# Fitting a minibinder to an actinomycete ATP-binding protein

A tryptophan, flanked along its helix by an arginine and a phenylalanine, marks one side of this site on an ATP-binding protein from Actinomycetes. Neighboring helices add small, aliphatic and charged side chains. The binder is a 63-residue, three-helix protein. Every structure and change in binding described here comes from computation rather than experiment.

Target sequence: MTQPGLDITFVTEDLYTLRASVAAHAAEFGLADPGLSRLLVVATELATNAIRHGGGSGRLRLWRADGAVYCEVSDEGTGIADPGNAGTQRVPLSEQGGRGLWVVRQFTDAFDISGGPSGAVVTVKIFI

Starting binder: SKRLAFLNNPKFKKVFKEFLKDLDDFLDALDKLFENGDPDDDTLAEALAKLQKRFSKLLKKAQ

Modelled complex:
Amino acid sequence: MTQPGLDITFVTEDLYTLRASVAAHAAEFGLADPGLSRLLVVATELATNAIRHGGGSGRLRLWRADGAVYCEVSDEGTGIADPGNAGTQRVPLSEQGGRGLWVVRQFTDAFDISGGPSGAVVTVKIFI
Amino acid sequence: SKRLAFLNNPKFKKVFKEFLKDLDDFLDALDKLFENGDPDDDTLAEALAKLQKRFSKLLKKAQ
Repeated sequence: MTQPGLDITFVTEDLYTLRASVAAHAAEFGLADPGLSRLLVVATELATNAIRHGGGSGRLRLWRADGAVYCEVSDEGTGIADPGNAGTQRVPLSEQGGRGLWVVRQFTDAFDISGGPSGAVVTVKIFI
Repeated sequence: SKRLAFLNNPKFKKVFKEFLKDLDDFLDALDKLFENGDPDDDTLAEALAKLQKRFSKLLKKAQ
């Protein structure tokens, strides 16, 4: 209630600032190593995948609830319907040859992966 | 705000940039390993543990 979360949109040029913001907010929420390092790896992976699939952009939300930090990354719109990229990029995180799914499985305590015409949404949870 | 005080430390900012480079290099290596089909979960977990150890060391230097 007194620690508002992070909710920002980002492009490739924002990846440093995005990760710095994630680290600062998560540390304030009470997340420490190894959870903080795990979150940064996961956030980087999700952000780069969102850029690839979302036409160069994504949205990240970060919040604390019930003794955990949640991080949600989604595409910013039309990457699924982009015919110029259809044959050169993996669309859903779960089908990208295993790396994205492996990272999420290894480094988070829970996750949800969904997708639709407007892009993929991945939410992860890391206990504090 | 106190969320940014953590990152306004000049020693931490330099160390954090170095950590982010190492993190990016780790993910690039992961891509190559998955592309070749070589890594098992234990190999990847060891690489991550090494990265986490480096981050913890760098964070302590920023204090």

Substitutions are always in the binder, and target residues are identified as such. Each mutant is compared with the baseline, the best design so far.

## 1. Phe6Tyr/Phe19Tyr/Leu48Met

Phe6Tyr/Phe19Tyr/Leu48Met is predicted to be neutral, so the baseline stays. In helix 2, the new hydroxyl lets Tyr19 hydrogen-bond to target Ser37. In helix 3, Met48 extends beyond target Phe107 to Ser37 and Arg38, while Tyr6 in helix 1 finds no lasting partner. Extra contacts need not add up to an advantage.

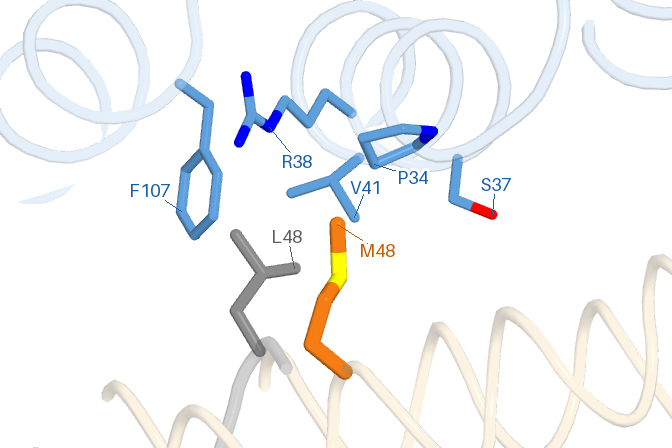
Leu48Met near target Ser37, Arg38 and Phe107, with the old side chain gray, the new one orange and target residues blue. Dashes in these pictures mark polar contacts in a single prediction; the text goes by what most predictions agree on, which may be fewer bonds.

## 2. Asp31Tyr/Gln52Arg/Ser56Tyr

With Asp31Tyr/Gln52Arg/Ser56Tyr, predicted binding is weaker, and the mutant is dropped. Tyr31 hydrogen-bonds to target Glu45 but gives up the aspartate's salt bridge to target Arg99. Arg52 rests on target Pro34, and Tyr56 loses the serine's hydrogen bond to target Asp33. Either polar loss could contribute.

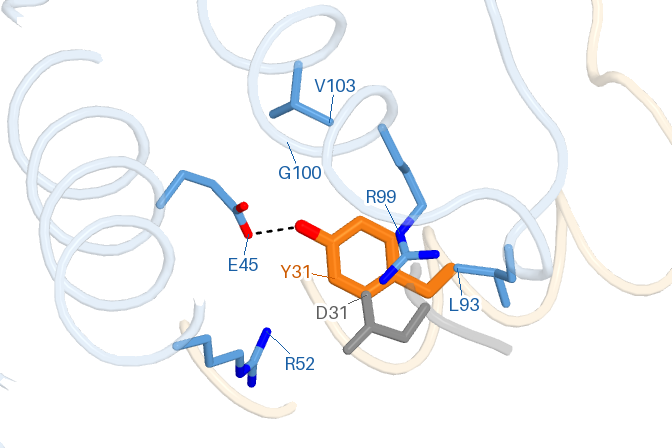
Asp31Tyr with target Glu45, Leu93 and Arg99.

## 3. Ala45Met/Leu48Phe/Gln52Ser

Ala45Met/Leu48Phe/Gln52Ser outperforms the baseline in silico and replaces it. Met45 reaches target Phe107, which alanine did not. Phe48 keeps the leucine's contact with that ring and spreads over target Ser37, Arg38 and Val41, while Ser52 only grazes the surface. Fuller hydrophobic packing along helix 3 is a plausible cause, though no substitution can be credited alone.

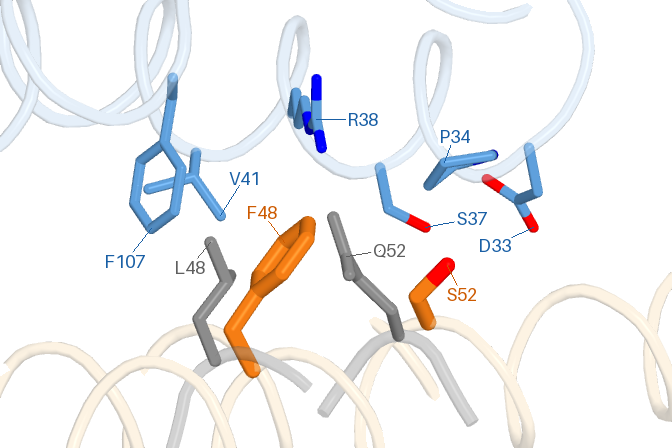
Leu48Phe and Gln52Ser beside target Ser37, Arg38, Val41 and Phe107.

## 4. Pro39Leu

Pro39Leu is predicted to be beneficial and is carried forward. Proline, in the loop between helices 2 and 3, had no persistent partner. Leucine lies against target Arg99 and Trp102, while binder Phe34 shifts from that tryptophan toward target Val91 and Pro92. The indole ring and the arginine's aliphatic stem probably suit a nonpolar neighbor with this reach.

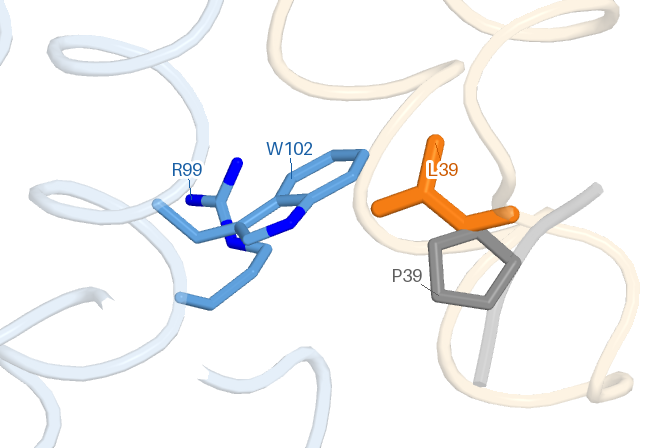
Pro39Leu with target Arg99 and Trp102.

## 5. Leu59Met

Leu59Met leaves predicted binding essentially unchanged and is not kept. Neither side chain, near the end of helix 3, stays in contact with the target, so this conservative exchange has little to act on.

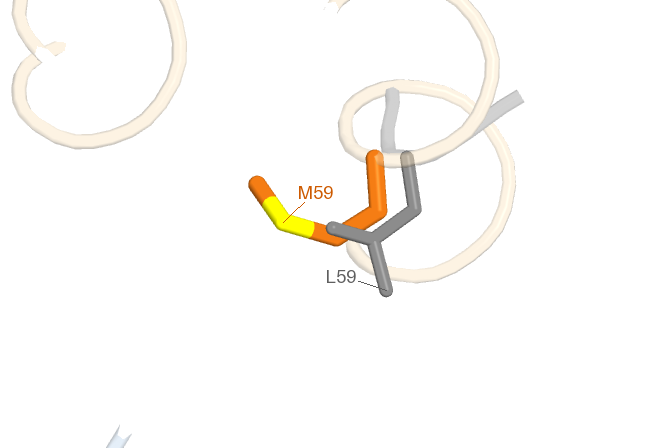
Leu59Met, with no target residue close enough to draw.

## 6. Arg3Pro/Asp41Arg

Predicted binding is stronger with Arg3Pro/Asp41Arg, which becomes the baseline. Pro3 still touches target His25 but forfeits the arginine's salt bridge to target Glu28 and hydrogen bond to the target Pro4 backbone. Position 41 trades a salt bridge with target Arg90 for hydrogen bonding to target Gln106, including its backbone. That bonding may help, as may proline's fit at the start of a helix; the effects are not separated.

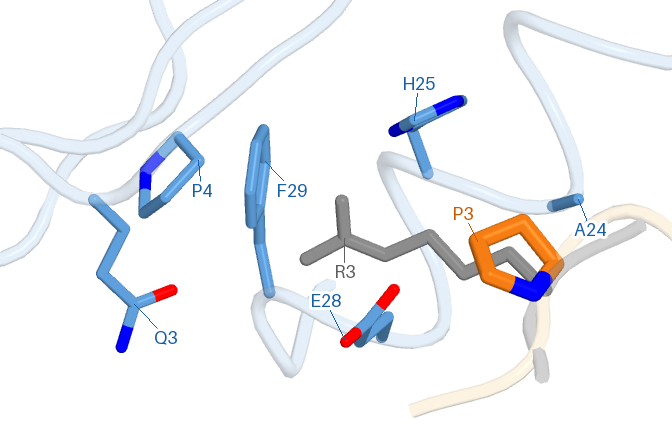
Arg3Pro near target Pro4, His25 and Glu28.

## 7. Phe19Tyr/Leu27His/Leu44His

Phe19Tyr/Leu27His/Leu44His underperforms by a wide margin in silico and is discarded. His27 hydrogen-bonds to the target Val41 backbone but leaves target Glu45. His44 keeps only target Trp102, where leucine also covered Gln106 and Phe107. Tyr19 again bonds to target Ser37, as in neutral mutant 1, so suspicion falls on the polar rings replacing packed leucines.

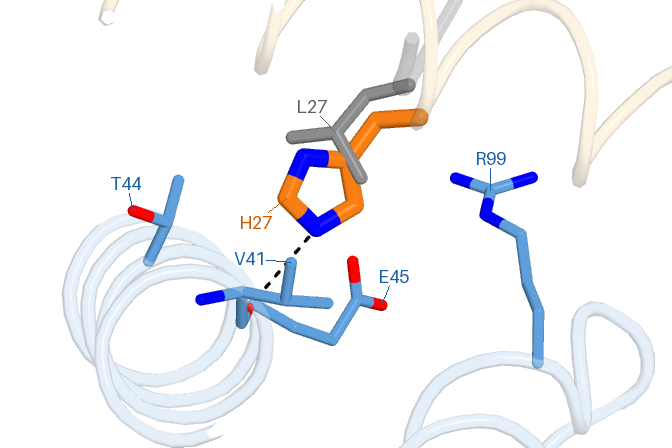
Leu27His with target Val41, Thr44 and Glu45.

## 8. Ser56Gln

Ser56Gln makes no appreciable difference to predicted binding, and serine stays. Glutamine leans on target Asp33 without the serine's hydrogen bond, but binder Ser52 now supplies one, which may compensate.

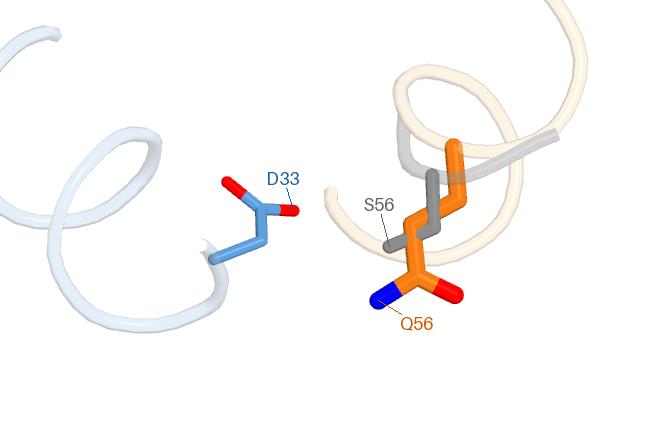
Ser56Gln beside target Asp33.

## 9. Ser1Lys/Leu51Met/Ser52Leu

Ser1Lys/Leu51Met/Ser52Leu is predicted to be deleterious and is set aside. Lys1 finds no partner, and Met51 only brushes the target. Leu52 settles on target Pro34, while binder Phe48 loses Pro34, Phe55 loses target Leu36, and Ser56 loses its bond to target Asp33. Bulk at position 52 may disturb the seating of helix 3, a reading also consistent with Arg52 in mutant 2.

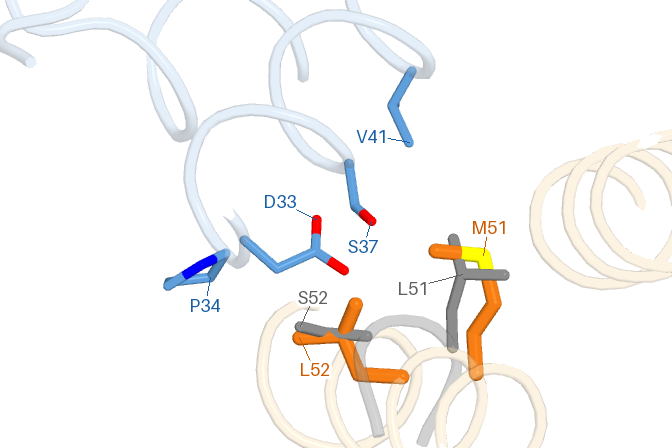
Ser52Leu and Leu51Met near target Asp33, Pro34, Ser37 and Val41.

## 10. Leu20Phe

In silico, Leu20Phe performs on a par with the baseline, which stands. The ring retains the leucine's contacts with target Tyr16 and Arg19 and adds Ala20 and Leu40. Binder Phe16, however, loses target Arg19 and Leu40, so the neighbors seem mostly to redistribute the same surface.

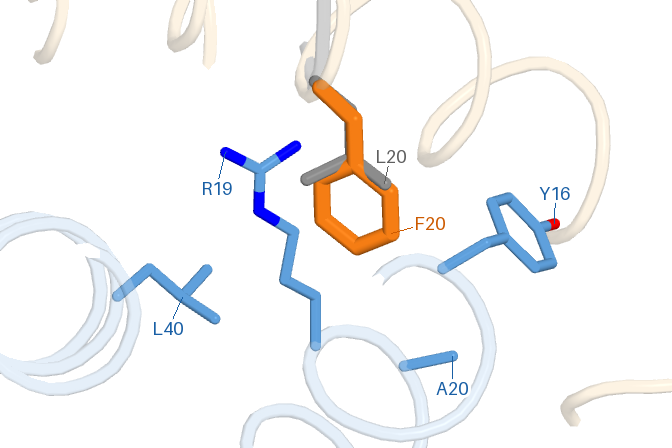
Leu20Phe with target Tyr16, Arg19, Ala20 and Leu40.

## 11. Asp31Glu

Asp31Glu is predicted to be neutral, and aspartate is retained. Both carboxylates form a salt bridge with target Arg99, whose flexible side chain can presumably accommodate the extra methylene.

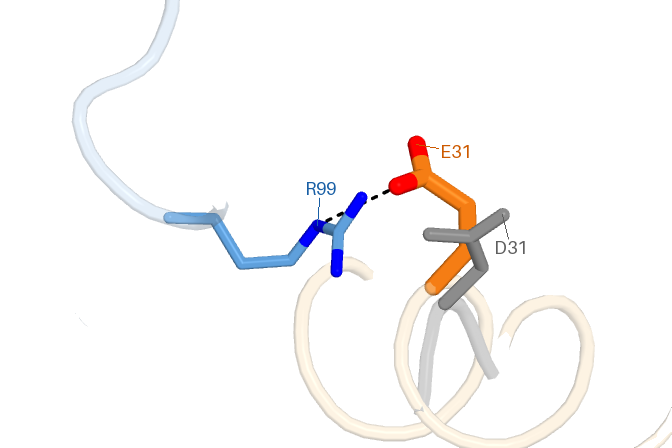
Asp31Glu facing target Arg99.

## 12. Pro3Thr/Leu27Lys/Leu39Gln

Pro3Thr/Leu27Lys/Leu39Gln weakens predicted binding and is not adopted. Thr3 adds target Ala24 to its contact with His25. Lys27 keeps target Thr44 but loses Glu45, forming no salt bridge despite the opposite charge. Gln39 holds target Trp102 but loses Arg99. Replacing leucines with polar side chains is a likely cost, although losing the proline could also matter.

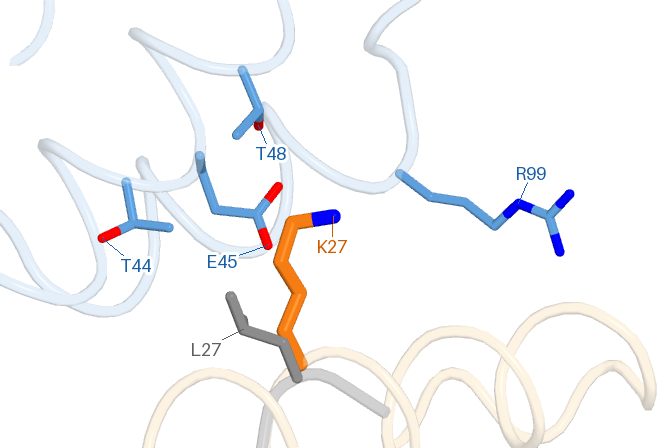
Leu27Lys near target Thr44, Glu45 and Arg99.

## 13. Leu27Ala/Asp31Glu

Leu27Ala/Asp31Glu underperforms in silico, leaving the baseline in place. Alanine gives up the leucine's packing on target Thr44 and Glu45, while Glu31 preserves the bridge to target Arg99. Because Asp31Glu alone was neutral, the truncation is the likely cause. Together with mutants 7 and 12, this suggests that position 27 needs both bulk and nonpolar character.

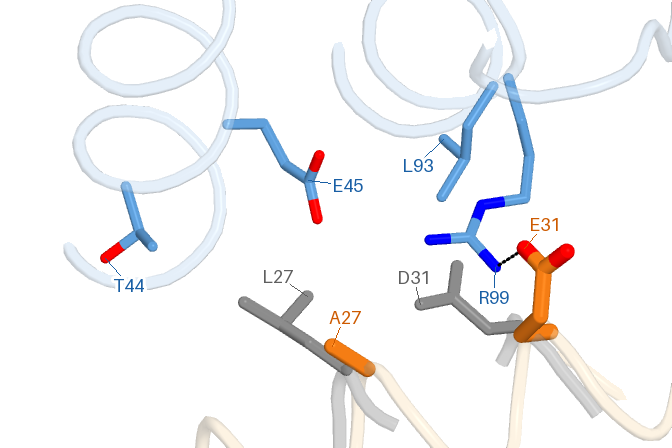
Leu27Ala and Asp31Glu with target Thr44, Glu45, Leu93 and Arg99.

## 14. Arg41His

Predicted binding holds steady with Arg41His, so arginine remains. Histidine still hydrogen-bonds to target Gln106, though no longer to its backbone. Neither that backbone bond nor a full positive charge appears essential.

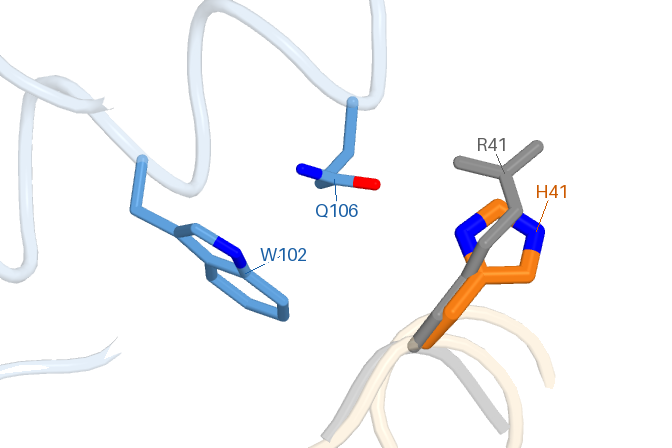
Arg41His beside target Trp102 and Gln106.

## 15. Leu7Phe

Leu7Phe neither outperforms nor underperforms in silico and is not retained. Like leucine, the ring lies over target Ala20 and Ala24, and it also touches Ser21. This patch of small side chains apparently accepts either hydrophobic shape from helix 1.

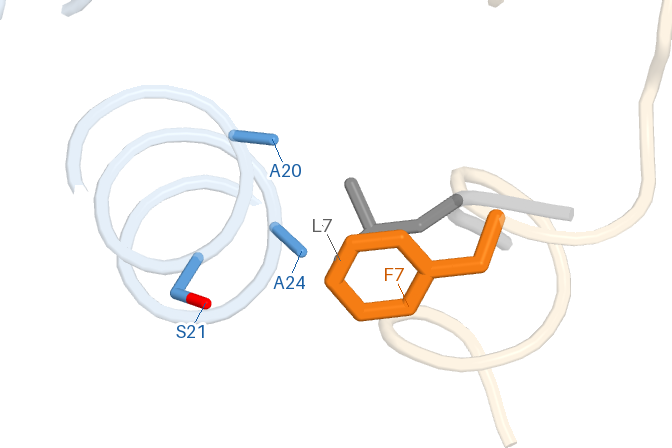
Leu7Phe over target Ala20, Ser21 and Ala24.

## 16. Leu7Tyr/Phe26Gln/Leu30Lys

The predicted effect of Leu7Tyr/Phe26Gln/Leu30Lys is neutral, and the baseline is unchanged. Tyr7 adds packing on target Ala23 and a backbone hydrogen bond with target Tyr16. Gln26 abandons the phenylalanine's contacts with target Val41 and Phe107, while Lys30, replacing a marginally engaged leucine, forms a salt bridge with target Glu45. Gains and losses may cancel, so Phe26 is not shown to be dispensable.

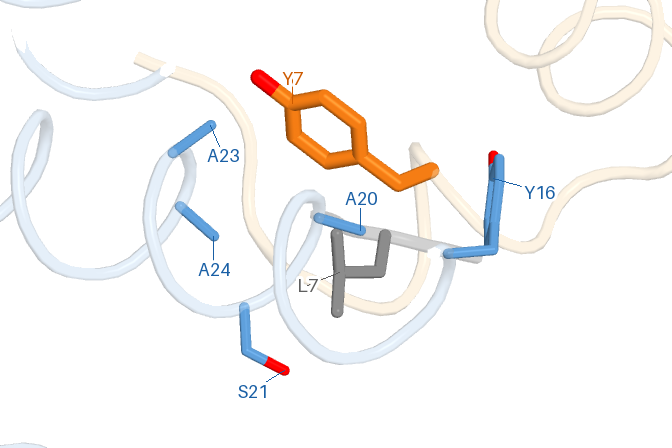
Leu7Tyr near target Tyr16, Ala20, Ala23 and Ala24.

## 17. Phe6Met

Phe6Met strengthens predicted binding and joins the baseline. Methionine sits against target Ala24, just as phenylalanine did. Binder Leu7 picks up target Ser21, and binder Leu23 loses target Thr44. A flexible chain might help helix 1 settle, but these contacts do not explain the gain.

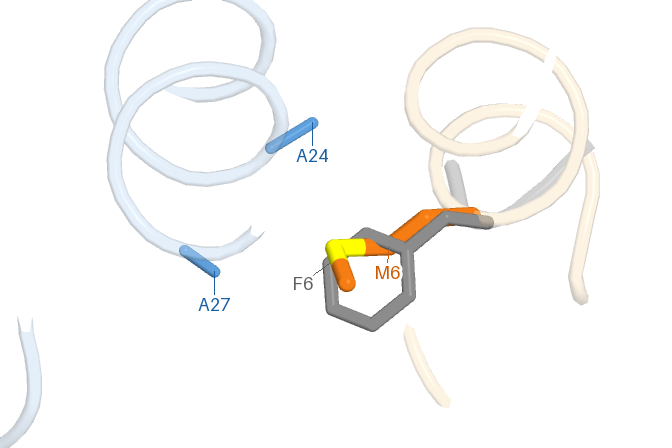
Phe6Met beside target Ala24 and Ala27.

## 18. Phe16Tyr

Phe16Tyr is predicted to be deleterious, so phenylalanine stays. In helix 2, binder Phe16 nestles among target Tyr16, Arg19, Ala20, Ala23 and Leu40; the tyrosine keeps only Ala23. Binder Lys17 and Phe55 also lose packing. The added hydroxyl probably finds neither room nor a hydrogen-bond partner here, displacing the ring.

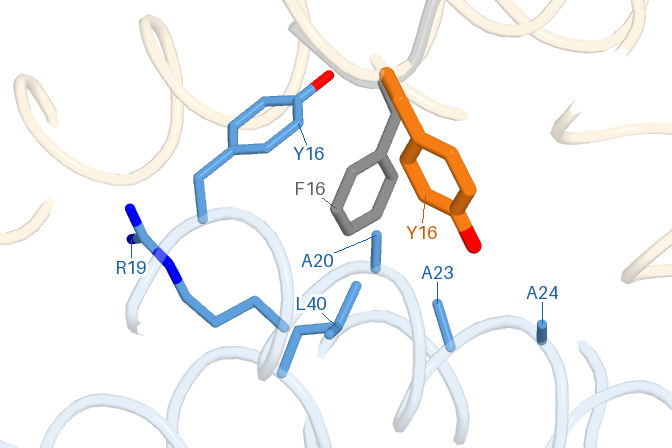
Binder Phe16Tyr among target Tyr16, Arg19, Ala20, Ala23 and Leu40.

## 19. Leu39Lys/Phe55Tyr

With Leu39Lys/Phe55Tyr, predicted binding is much weaker, and the mutant is rejected. Lys39 loses the leucine's hold on target Arg99 and Trp102, perhaps repelled by the arginine. Tyr55 keeps target Leu36 but leaves Ser37 and Leu40. Both changes add polarity where nonpolar side chains packed, and their shares of the loss are unknown.

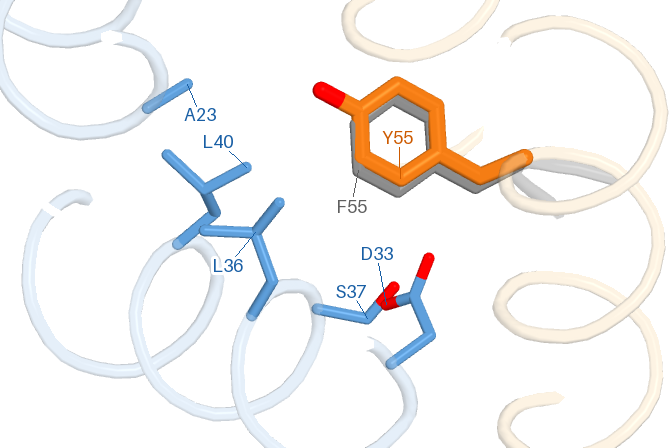
Phe55Tyr near target Leu36, Ser37 and Leu40.

## What the target wants from a binder

The best design overall is mutant 17, carrying Arg3Pro/Phe6Met/Pro39Leu/Asp41Arg/Ala45Met/Leu48Phe/Gln52Ser. It far outperforms the starting binder in silico, and its interface is modelled with confidence.

Final binder: SKPLAMLNNPKFKKVFKEFLKDLDDFLDALDKLFENGDLDRDTLMEAFAKLSKRFSKLLKKAQ

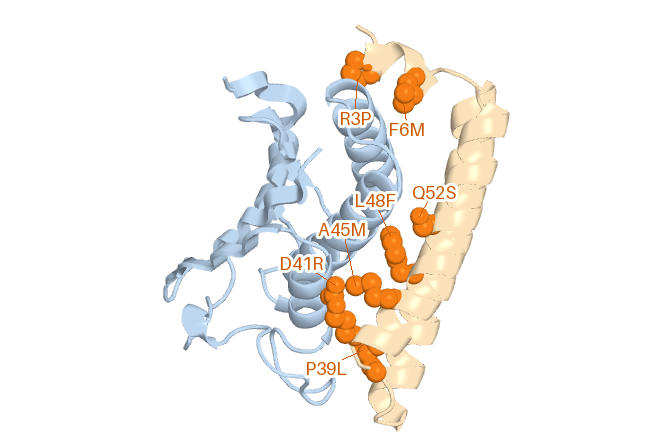
The final complex, with the target pale blue, the binder pale orange and side chains that differ from the start as orange spheres.

The predictions favor a broad hydrophobic face. The clearest evidence supports binder Phe16 near target Ala23 and Leu40, Leu39 against target Arg99 and Trp102, Met6 on target Ala24, and Leu27 on target Thr44 and Glu45. Combined substitutions also point to Leu44, Met45 and Phe48 around target Phe107, Phe55 by target Leu36 and Leu40, and a small residue at position 52.

Polar partners appear more interchangeable: either acid at binder position 31 for target Arg99, and arginine or histidine at 41 for target Gln106. Binder Asp24 also pairs with target Arg19, though it was never varied.

The predictions argue against a hydroxyl on binder Phe16 or a shortened Leu27 and, less directly, against polar replacements at 27, 39, 44 and 55 or bulk at 52. Larger rings at positions 7 and 20 add contacts without any predicted reward.